Side-chain edits in a minibinder directed at D-aminoacyl-tRNA deacylase

The target is bacterial D-aminoacyl-tRNA deacylase, with the sequence: MRAVVQRVIDARVDVDGQTVGAIERGLLVYLGVGRGDMEEDVRFIADKLMGLRVYPDDQGRMNLSLCDTGGGVLLISQFTLFGDCRKGRRPSFDAVADPETAEALYERCADLLRQAGLTVAAGRFAAHMHVTATNDGPVTLLLDSRQKRGGEPFQS

The starting minibinder, of 63 residues, has the sequence: MKVELTFDRKTGEVKVKFDDGFEITEKAANKETFEETLKQMLEIAQLLAGLDDEDSVTVTYKD

Co-folded model of the target and the binder:
């Protein structure tokens, strides 16, 4: 499971000109669910999102997490994070999970974050989304649950 | 997948349009971060598009 994480002052997602999710200060997260991802992968991503030290303490050091600051998460499903163009000009999505599995694990990620007491806004799974945000930094991070298990997202 | 990136130099707004209809509009918090915001948004656009050497992000600047 992969995530692109951005620190934001605000973020929202619109579908068909209507806002379906919004946060103020927090993390904007693009989540990609890969073939073979399981509960363990979503727990890794959720635990990282809760514990990443991306907020400054009293001395300006990045020592505070999202849970320490009480910010929100805007969670966006983005299957293209498992896009693969290794051999062709055309991305291959063979590493992407089934839509049903991807939706279930995406919702599971949101549930884990909410169980931790975080405010979680979500996009609409498989919709054409327009994401709008104000950067806080900017700070951008990449998470990959398969690197934790020794799995590589590449083939050569 | 083709990706169009537009950067407004006056406002620090970066707009990314993917050819599947997905769109991102992000704004730099302040003028001092405009260039770093653009740099990170270009990297995000490439990651989300699954680009290789032959796919391109088309960058347009607005004054």
């Amino acid at each position: 499971m992969r995530a692109v994480v951005q620190r934001v002052i605000d973020a929202r997602v619109d579908v068909d000109g209507q806002t379906v999710g919004a946060i103020e200060r927090g993390l904007l997260v693009y989540l990609g669910v890969g073939r073979g991802d399981m509960e363990e992968d979503v727990r890794f991503i959720a635990d990282k999102l809760m514990g990443l030290r991306v907020y400054p303490d009293d001395q300006g050091r990045m020592n505070l997490s999202l849970c320490d600051t009480g910010g929100g998460v805007l969670l966006i499903s983005q299957f293209t994070l498992f896009g693969d163009c290794r051999k062709g000009r055309r991305p291959s999505f063979d590493a992407v999970a089934d839509p049903e599995t991807a939706e279930a694990l995406y919702e599971r990620c949101a549930d884990l974050l909410r169980q931790a007491g975080l405010t979680v806004a979500a996009g609409r799974f498989a919709a054409h989304m327009h994401v709008t945000a104000t950067n806080d930094g900017p700070v951008t991070l990449l998470l990959d649950s398969r690197q934790k298990r020794g799995g590589e997202p590449f083939q050569s | 997948m083709k990706v169009e990136l537009t950067f407004d130099r006056k406002t620090g707004e970066v707009k990314v349009k993917f050819d599947d209809g997905f769109e991102i509009t992000e704004k730099a918090a302040n003028k001092e971060t405009f260039e770093e915001t653009l740099k990170q948004m270009l990297e995000i656009a490439q990651l989300l598009a699954g680009l290789d050497d032959e796919d391109s992000v088309t960058v347009t600047y607005k004054d």

However plausible they seem, the structures and binding effects described here are all computed predictions, not measurements.

The first round puts glycine in place of the binder's Ile24 and glutamine in place of its Glu54, and for this variant the predicted affinity declines sharply. Ile24, on the third strand, rests against target Tyr30, a contact glycine cannot make; loop residue Glu54 only grazes the target. Lost packing and a more flexible strand are the likely costs, though the edits are not tested separately. The starting design remains the parent sequence, on which new edits are made.

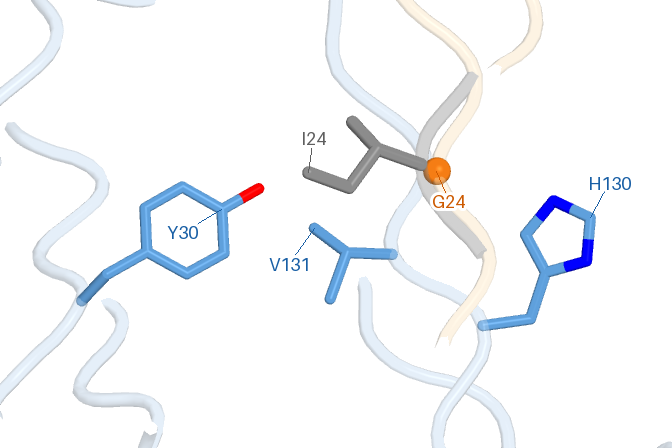
Glycine in place of Ile24 near target Tyr30, His130 and Val131, with the old residue gray, the new orange and the target's blue. Throughout, dashed lines are the polar contacts of just the one model drawn; the discussion ignores those that don't recur across predictions.

With leucine in place of Glu23 and serine in place of Lys27, there is reason to expect much weaker binding. The original residues pair the binder's third strand with a target strand, through backbone hydrogen bonds to Met129, Val131, Ala133 and Asn135. The variant cannot be placed reliably, which suggests that side chains matter even where the backbone makes the bonds.

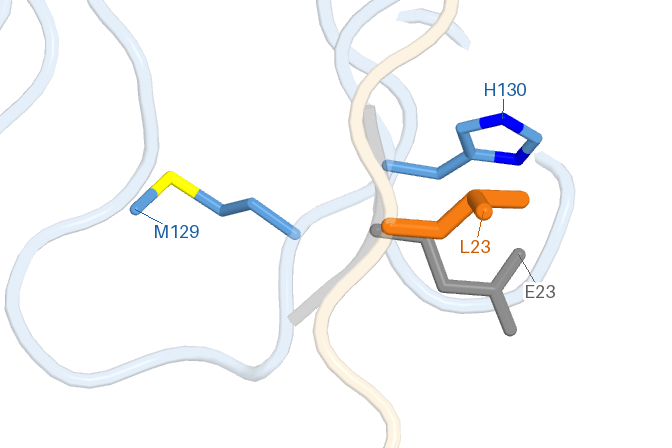
Leucine in place of Glu23, overlaid on the parent's pose beside target Met129 and His130.

Following the introduction of tyrosine in place of Glu36 and histidine in place of Gln40, the binder is predicted to bind more weakly. Both positions, on the first helix, still touch target Pro138. Histidine hydrogen-bonds to target Gln6 and Thr140 but lacks glutamine's bond to the Thr140 backbone, so its ring may be an imperfect substitute for the flexible amide.

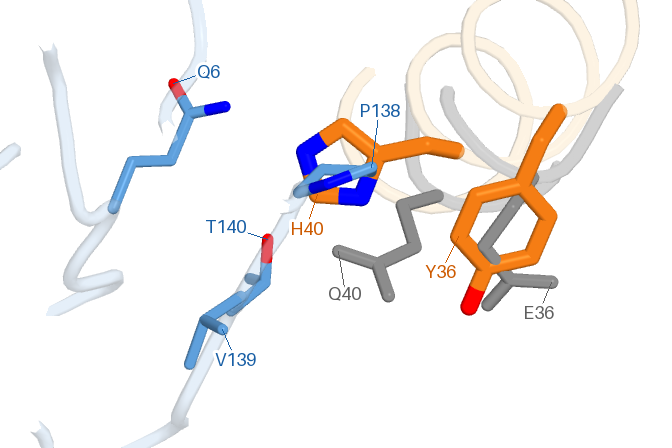
Histidine in place of Gln40 and tyrosine in place of Glu36, with target Gln6, Pro138 and Thr140.

For the variant with alanine in place of Glu36 and proline in place of Asp52, the computed affinity holds steady. Alanine keeps the helix's contact with target Pro138, and proline keeps the loop's contact with target Cys85, so neither contact seems to need a carboxylate. Binder Thr37 gains a hydrogen bond to target Asn135, but the parent sequence is retained.

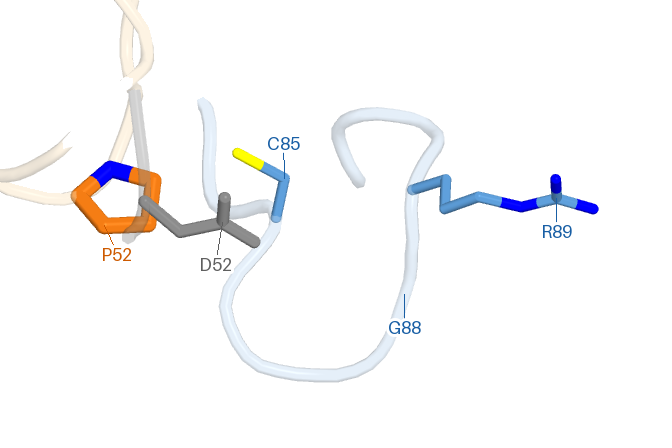
Proline in place of Asp52, with target Cys85, Gly88 and Arg89.

Tyrosine in place of Ile24, together with leucine in place of Thr25, is expected to make binding far weaker. In the parent's third strand, Ile24 meets target Tyr30, while Thr25 hydrogen-bonds to target His130 and pairs with the target backbone. No dependable binding arrangement emerges for the variant. Crowding by the ring and loss of the threonine hydroxyl are both possible causes.

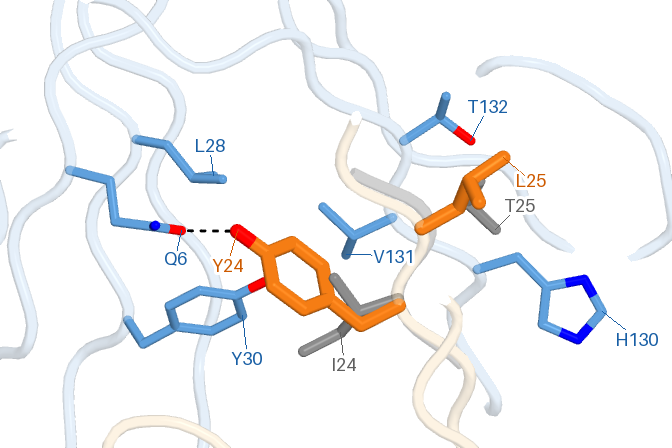
Leucine in place of Thr25 and tyrosine in place of Ile24, with target Tyr30, His130 and Val131.

Once tyrosine stands in place of Ala29 and serine in place of Gly50, the modelled binding is much weaker. Both loop positions go from marginal to closer contact: tyrosine lies against target Ile9, and serine meets target Gly83 and bonds to the Thr80 backbone. These gains do not explain the decline, although the loop may need a backbone shape that glycine adopts more easily.

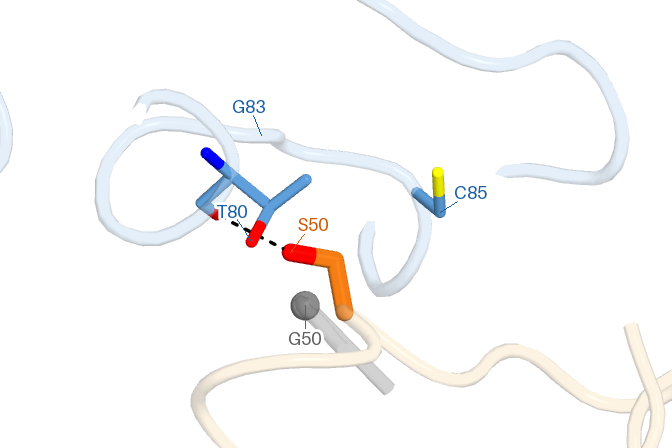
Serine in place of Gly50, with target Thr80, Gly83 and Cys85.

For the variant carrying histidine in place of Gly21 and leucine in place of Ile44, the predicted affinity is essentially unchanged. Strand position 21 stays at the fringe of the interface. On the helix, leucine trades target Gln6 and Thr140 for Val4 and Tyr30, suggesting that this surface accepts either aliphatic shape. Neither edit is kept.

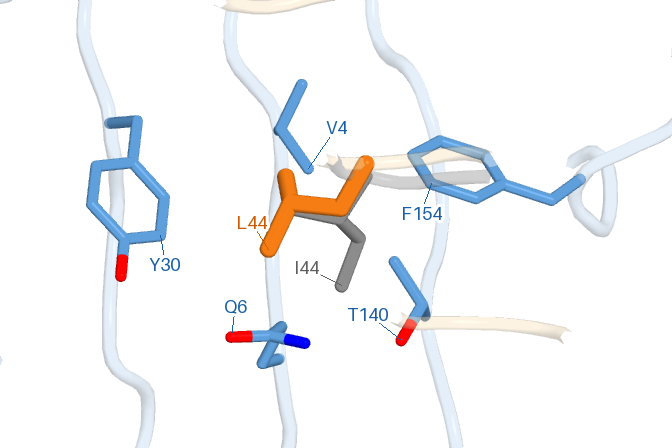
Leucine in place of Ile44, with target Val4, Gln6, Tyr30 and Thr140.

With phenylalanine in place of Thr25 and leucine in place of Lys27, there is reason to expect far weaker binding. The parent's residues pair with the backbone of target Val131, Ala133 and Asn135, whereas the variant's position on the target is uncertain. Exchanging polar side chains for hydrophobic ones may disfavor this pairing, but neither edit can be blamed alone.

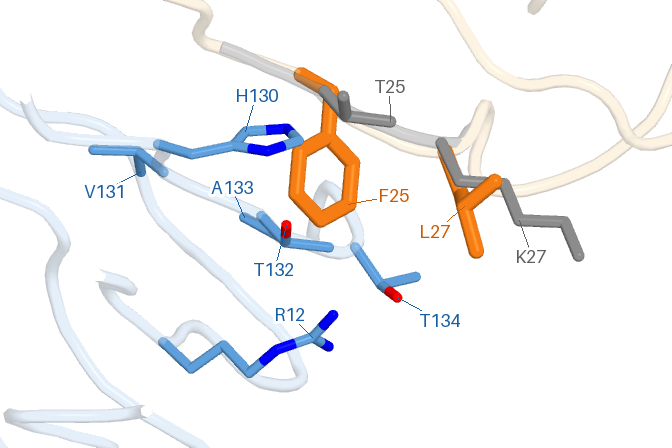
Phenylalanine in place of Thr25 and leucine in place of Lys27, overlaid on the parent's pose along target His130 to Thr134.

Following a round that sets arginine in place of Glu26 and asparagine in place of Asp55, the binder is predicted to bind much more weakly. Glu26, on the pairing strand, hydrogen-bonds to target Gln6 and Asn135, while loop residue Asp55 is peripheral. The variant finds no convincing placement, plausibly because arginine, a longer hydrogen-bond donor, cannot replace an acceptor between these amides.

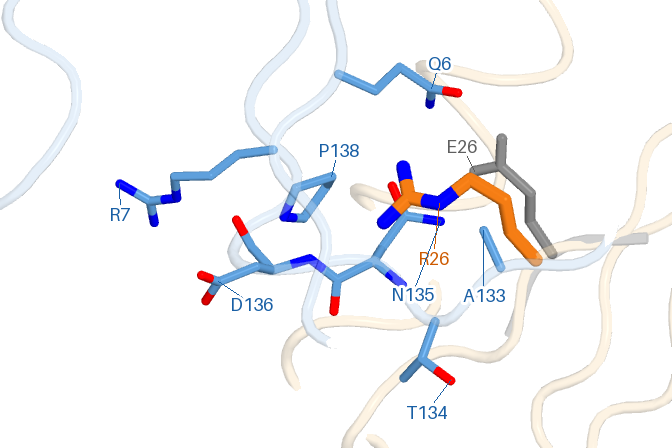
Arginine in place of Glu26, overlaid on the parent's pose near target Gln6, Ala133 and Asn135.

With aspartate in place of Lys27 and asparagine in place of Asp52, the computed affinity falls steeply. Lys27 pairs with target Ala133 and Asn135, and Asp52 touches target Cys85, but the variant's contacts cannot be assigned with confidence. Since proline is tolerated at position 52, suspicion falls on aspartate, generally a poor strand former.

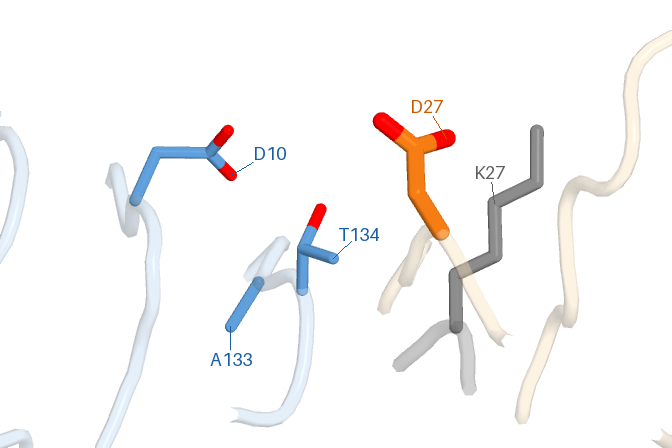
Aspartate in place of Lys27, overlaid on the parent's pose near target Asp10, Ala133 and Thr134.

Tyrosine in place of Thr37 and tryptophan in place of Gln40 are together expected to weaken binding. From the helix, tyrosine reaches target Asn135, which threonine only brushes, and tryptophan lies against target Pro138 and Thr140. Glutamine's hydrogen bonds to Thr140 disappear, however, and the added aromatic surface apparently does not repay them.

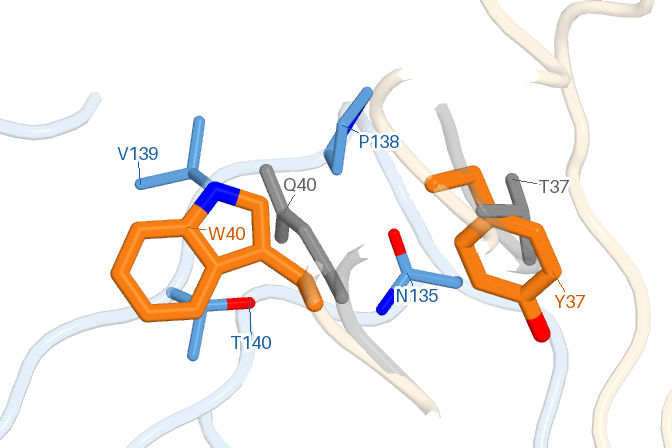
Tryptophan in place of Gln40 and tyrosine in place of Thr37, with target Asn135, Pro138 and Thr140.

After receiving tyrosine in place of Phe22 and isoleucine in place of Leu48, the binder is predicted to bind far more weakly. Strand residue Phe22 occupies a largely hydrophobic site formed by target Tyr30, Ile76, Gln78, Met129 and Val131, and tyrosine loses the first two. On the helix, isoleucine loses target Tyr30 and Leu81. The whole binder shifts, suggesting a poor fit for the added hydroxyl, the altered branching or both.

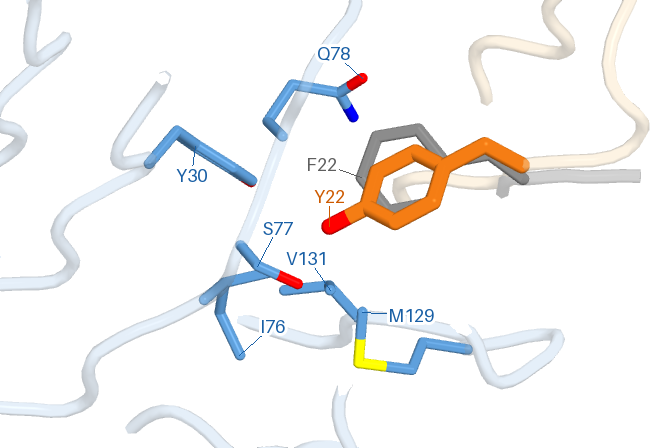
Tyrosine in place of Phe22, with target Tyr30, Ile76, Gln78, Met129 and Val131.

For the variant with valine in place of Thr6 and alanine in place of Glu36, the predicted affinity improves. Position 6, on the first strand, makes no lasting target contact either way. Alanine still touches target Pro138, while binder Lys27 and Thr37 gain hydrogen bonds to target Asn135. Those bonds also appear, without benefit, when Ala36 accompanies Pro52, so valine may help by stabilizing the fold, or proline may have masked a gain. This variant becomes the parent sequence.

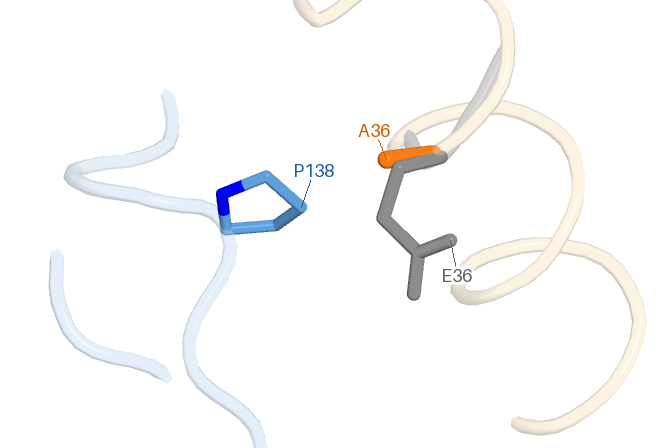
Alanine in place of Glu36, beside target Pro138.

With leucine in place of both Gln40 and Asp52, there is reason to expect weaker binding. In the new parent, Gln40 hydrogen-bonds to target Thr140 and the Pro138 backbone, and Asp52 forms a salt bridge with target Arg86. Leu40 still touches Pro138 and Thr140, and Leu52 meets target Cys85, but neither side chain can supply the polar interactions, which probably accounts for the loss.

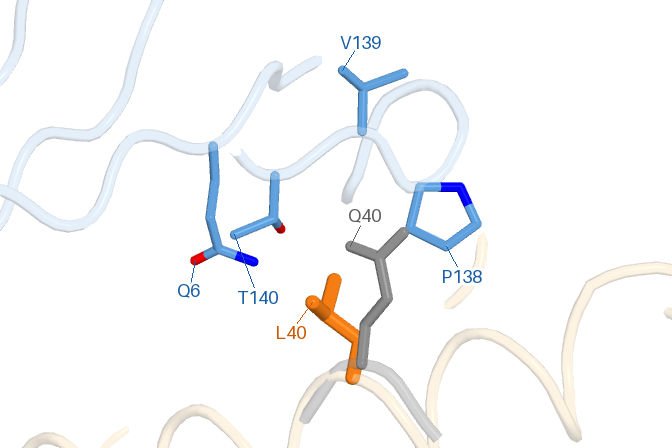
Leucine in place of Gln40, with target Gln6, Pro138 and Thr140.

Following the introduction of serine in place of Glu23 and glycine in place of Ala28, the modelled binding weakens. Serine preserves the strand pairing and hydrogen-bonds to target His130. However, binder Lys27 and Thr37 lose their newly acquired bonds to target Asn135, perhaps because glycine loosens the loop just beyond the strand.

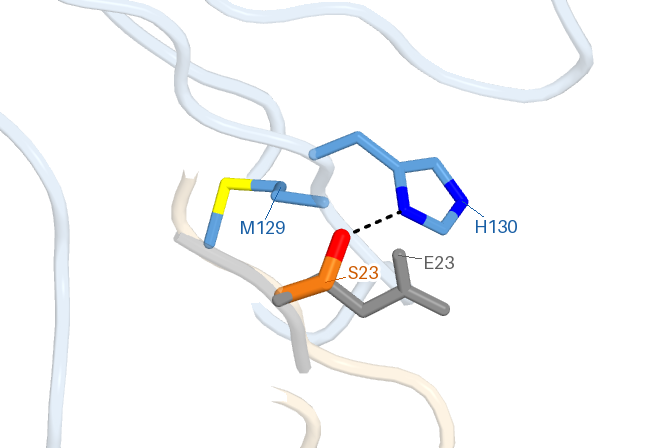
Serine in place of Glu23, with target Met129 and His130.

For the variant with tyrosine in place of Thr25 and glutamine in place of Asp52, the computed affinity declines. Tyrosine keeps the backbone pairing and leans on target Thr132, but gives up the hydrogen bond to target His130. Neutral glutamine forfeits the salt bridge with target Arg86, and the added bonds to target Asn135 vanish again. Any of these losses could contribute.

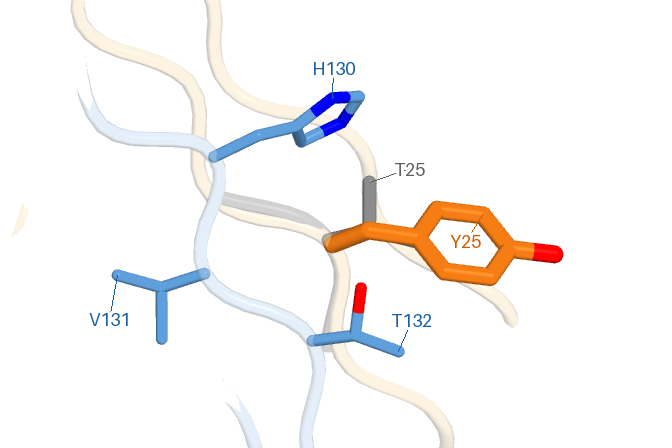
Tyrosine in place of Thr25, with target His130, Val131 and Thr132.

Asparagine in place of Met1, with arginine in place of Glu43, is expected to make binding stronger. The binder's first residue barely reaches the target in either form. On the helix, Glu43 has no stable partner, whereas arginine lies against Phe154 in the target's C-terminal tail. Its long chain and flat, cationic tip suit an aromatic ring, making it the likelier contributor. Both edits enter the parent sequence.

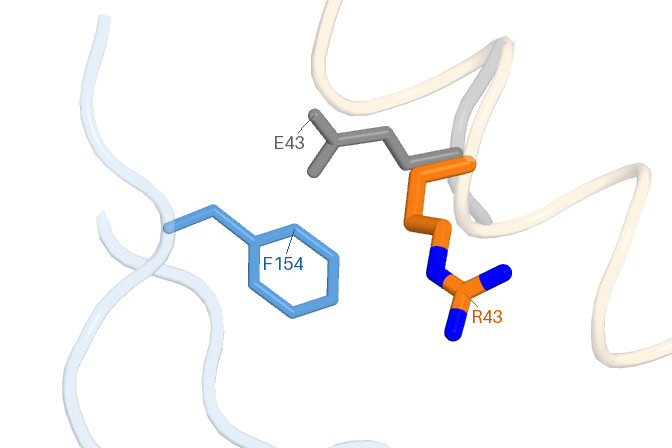
Arginine in place of Glu43, beside target Phe154.

Once glutamate stands in place of both Met41 and Leu47, the binder is predicted to bind more weakly. On the helix, Glu41 turns a glancing contact with target Gln6 into a hydrogen bond, and Glu47 still touches target Phe154. A carboxylate probably suits that ring less well than leucine does, and binder Gln40 also loses its packing against Phe154 and its bond to the target Thr140 backbone.

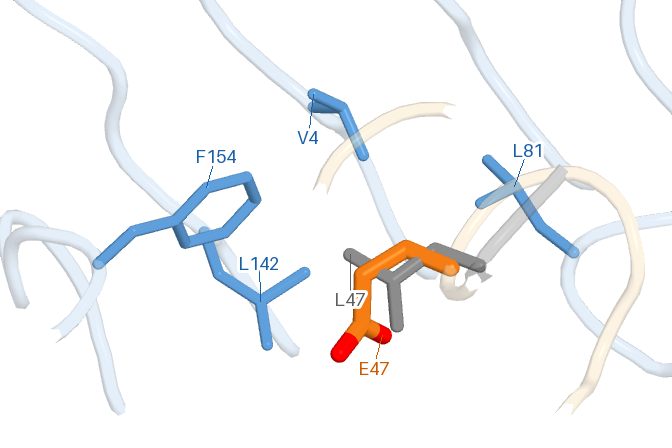
Glutamate in place of Leu47, with target Val4, Leu81, Leu142 and Phe154.

For the variant with arginine in place of Lys39 and glutamate in place of Asp52, the predicted affinity holds steady. Neither original residue consistently touches the target in the current parent. Arginine, on the helix, only skims target Ser156, while glutamate meets target Arg86 but also approaches the like-charged Asp84, so attraction and repulsion may cancel. These edits are not kept.

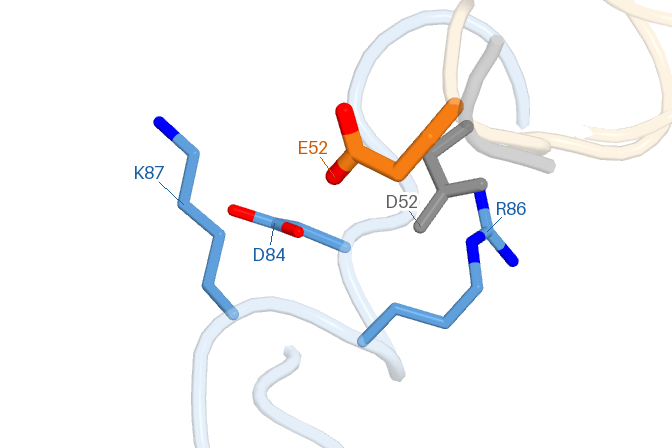
Glutamate in place of Asp52, with target Asp84, Arg86 and Lys87.

The best design thus carries Asn1, Val6, Ala36 and Arg43. Its interface is modelled with confidence, and it is predicted to bind far more strongly than the starting design. Its sequence is: NKVELVFDRKTGEVKVKFDDGFEITEKAANKETFEATLKQMLRIAQLLAGLDDEDSVTVTYKD

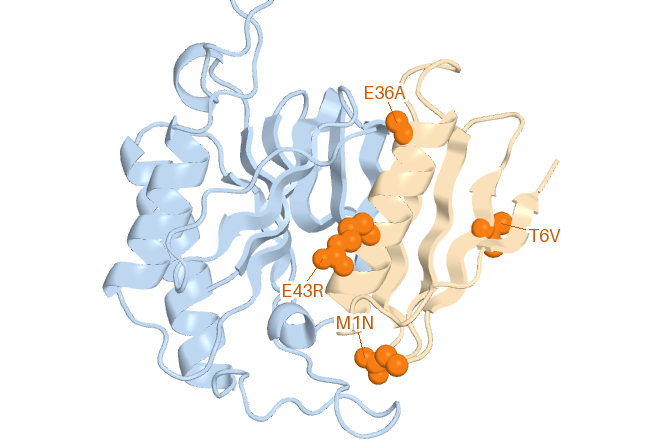
The final complex, with the target pale blue, the binder pale orange and side chains that differ from the start as orange spheres.

The predictions favor a binder whose third strand pairs with the target from Met129 to Asn135, although paired edits make each single preference an inference. Along that strand they favor phenylalanine at 22 and isoleucine at 24 against target Tyr30, threonine at 25 for target His130, and an acceptor such as glutamate at 26 for target Gln6 and Asn135, with the long, polar Glu23 and Lys27 retained. On the helix, alanine suffices at 36, Thr37 bonds to target Asn135, and glutamine at 40 bonds to target Thr140. Isoleucine or leucine serves at 44, Arg43 and Leu47 meet target Phe154, and Leu48 fits against target Tyr30 and Leu81.

The predictions disfavor bulky replacements for binder Thr25, aromatic or aliphatic substitutes for Gln40, acidic residues at 41 and 47 together, and probably the addition of glycine at 24 or 28 or its removal from 50. They favor preserving the strand pairing and its neighboring hydrophobic contacts while extending the interface from the helix toward the target's tail.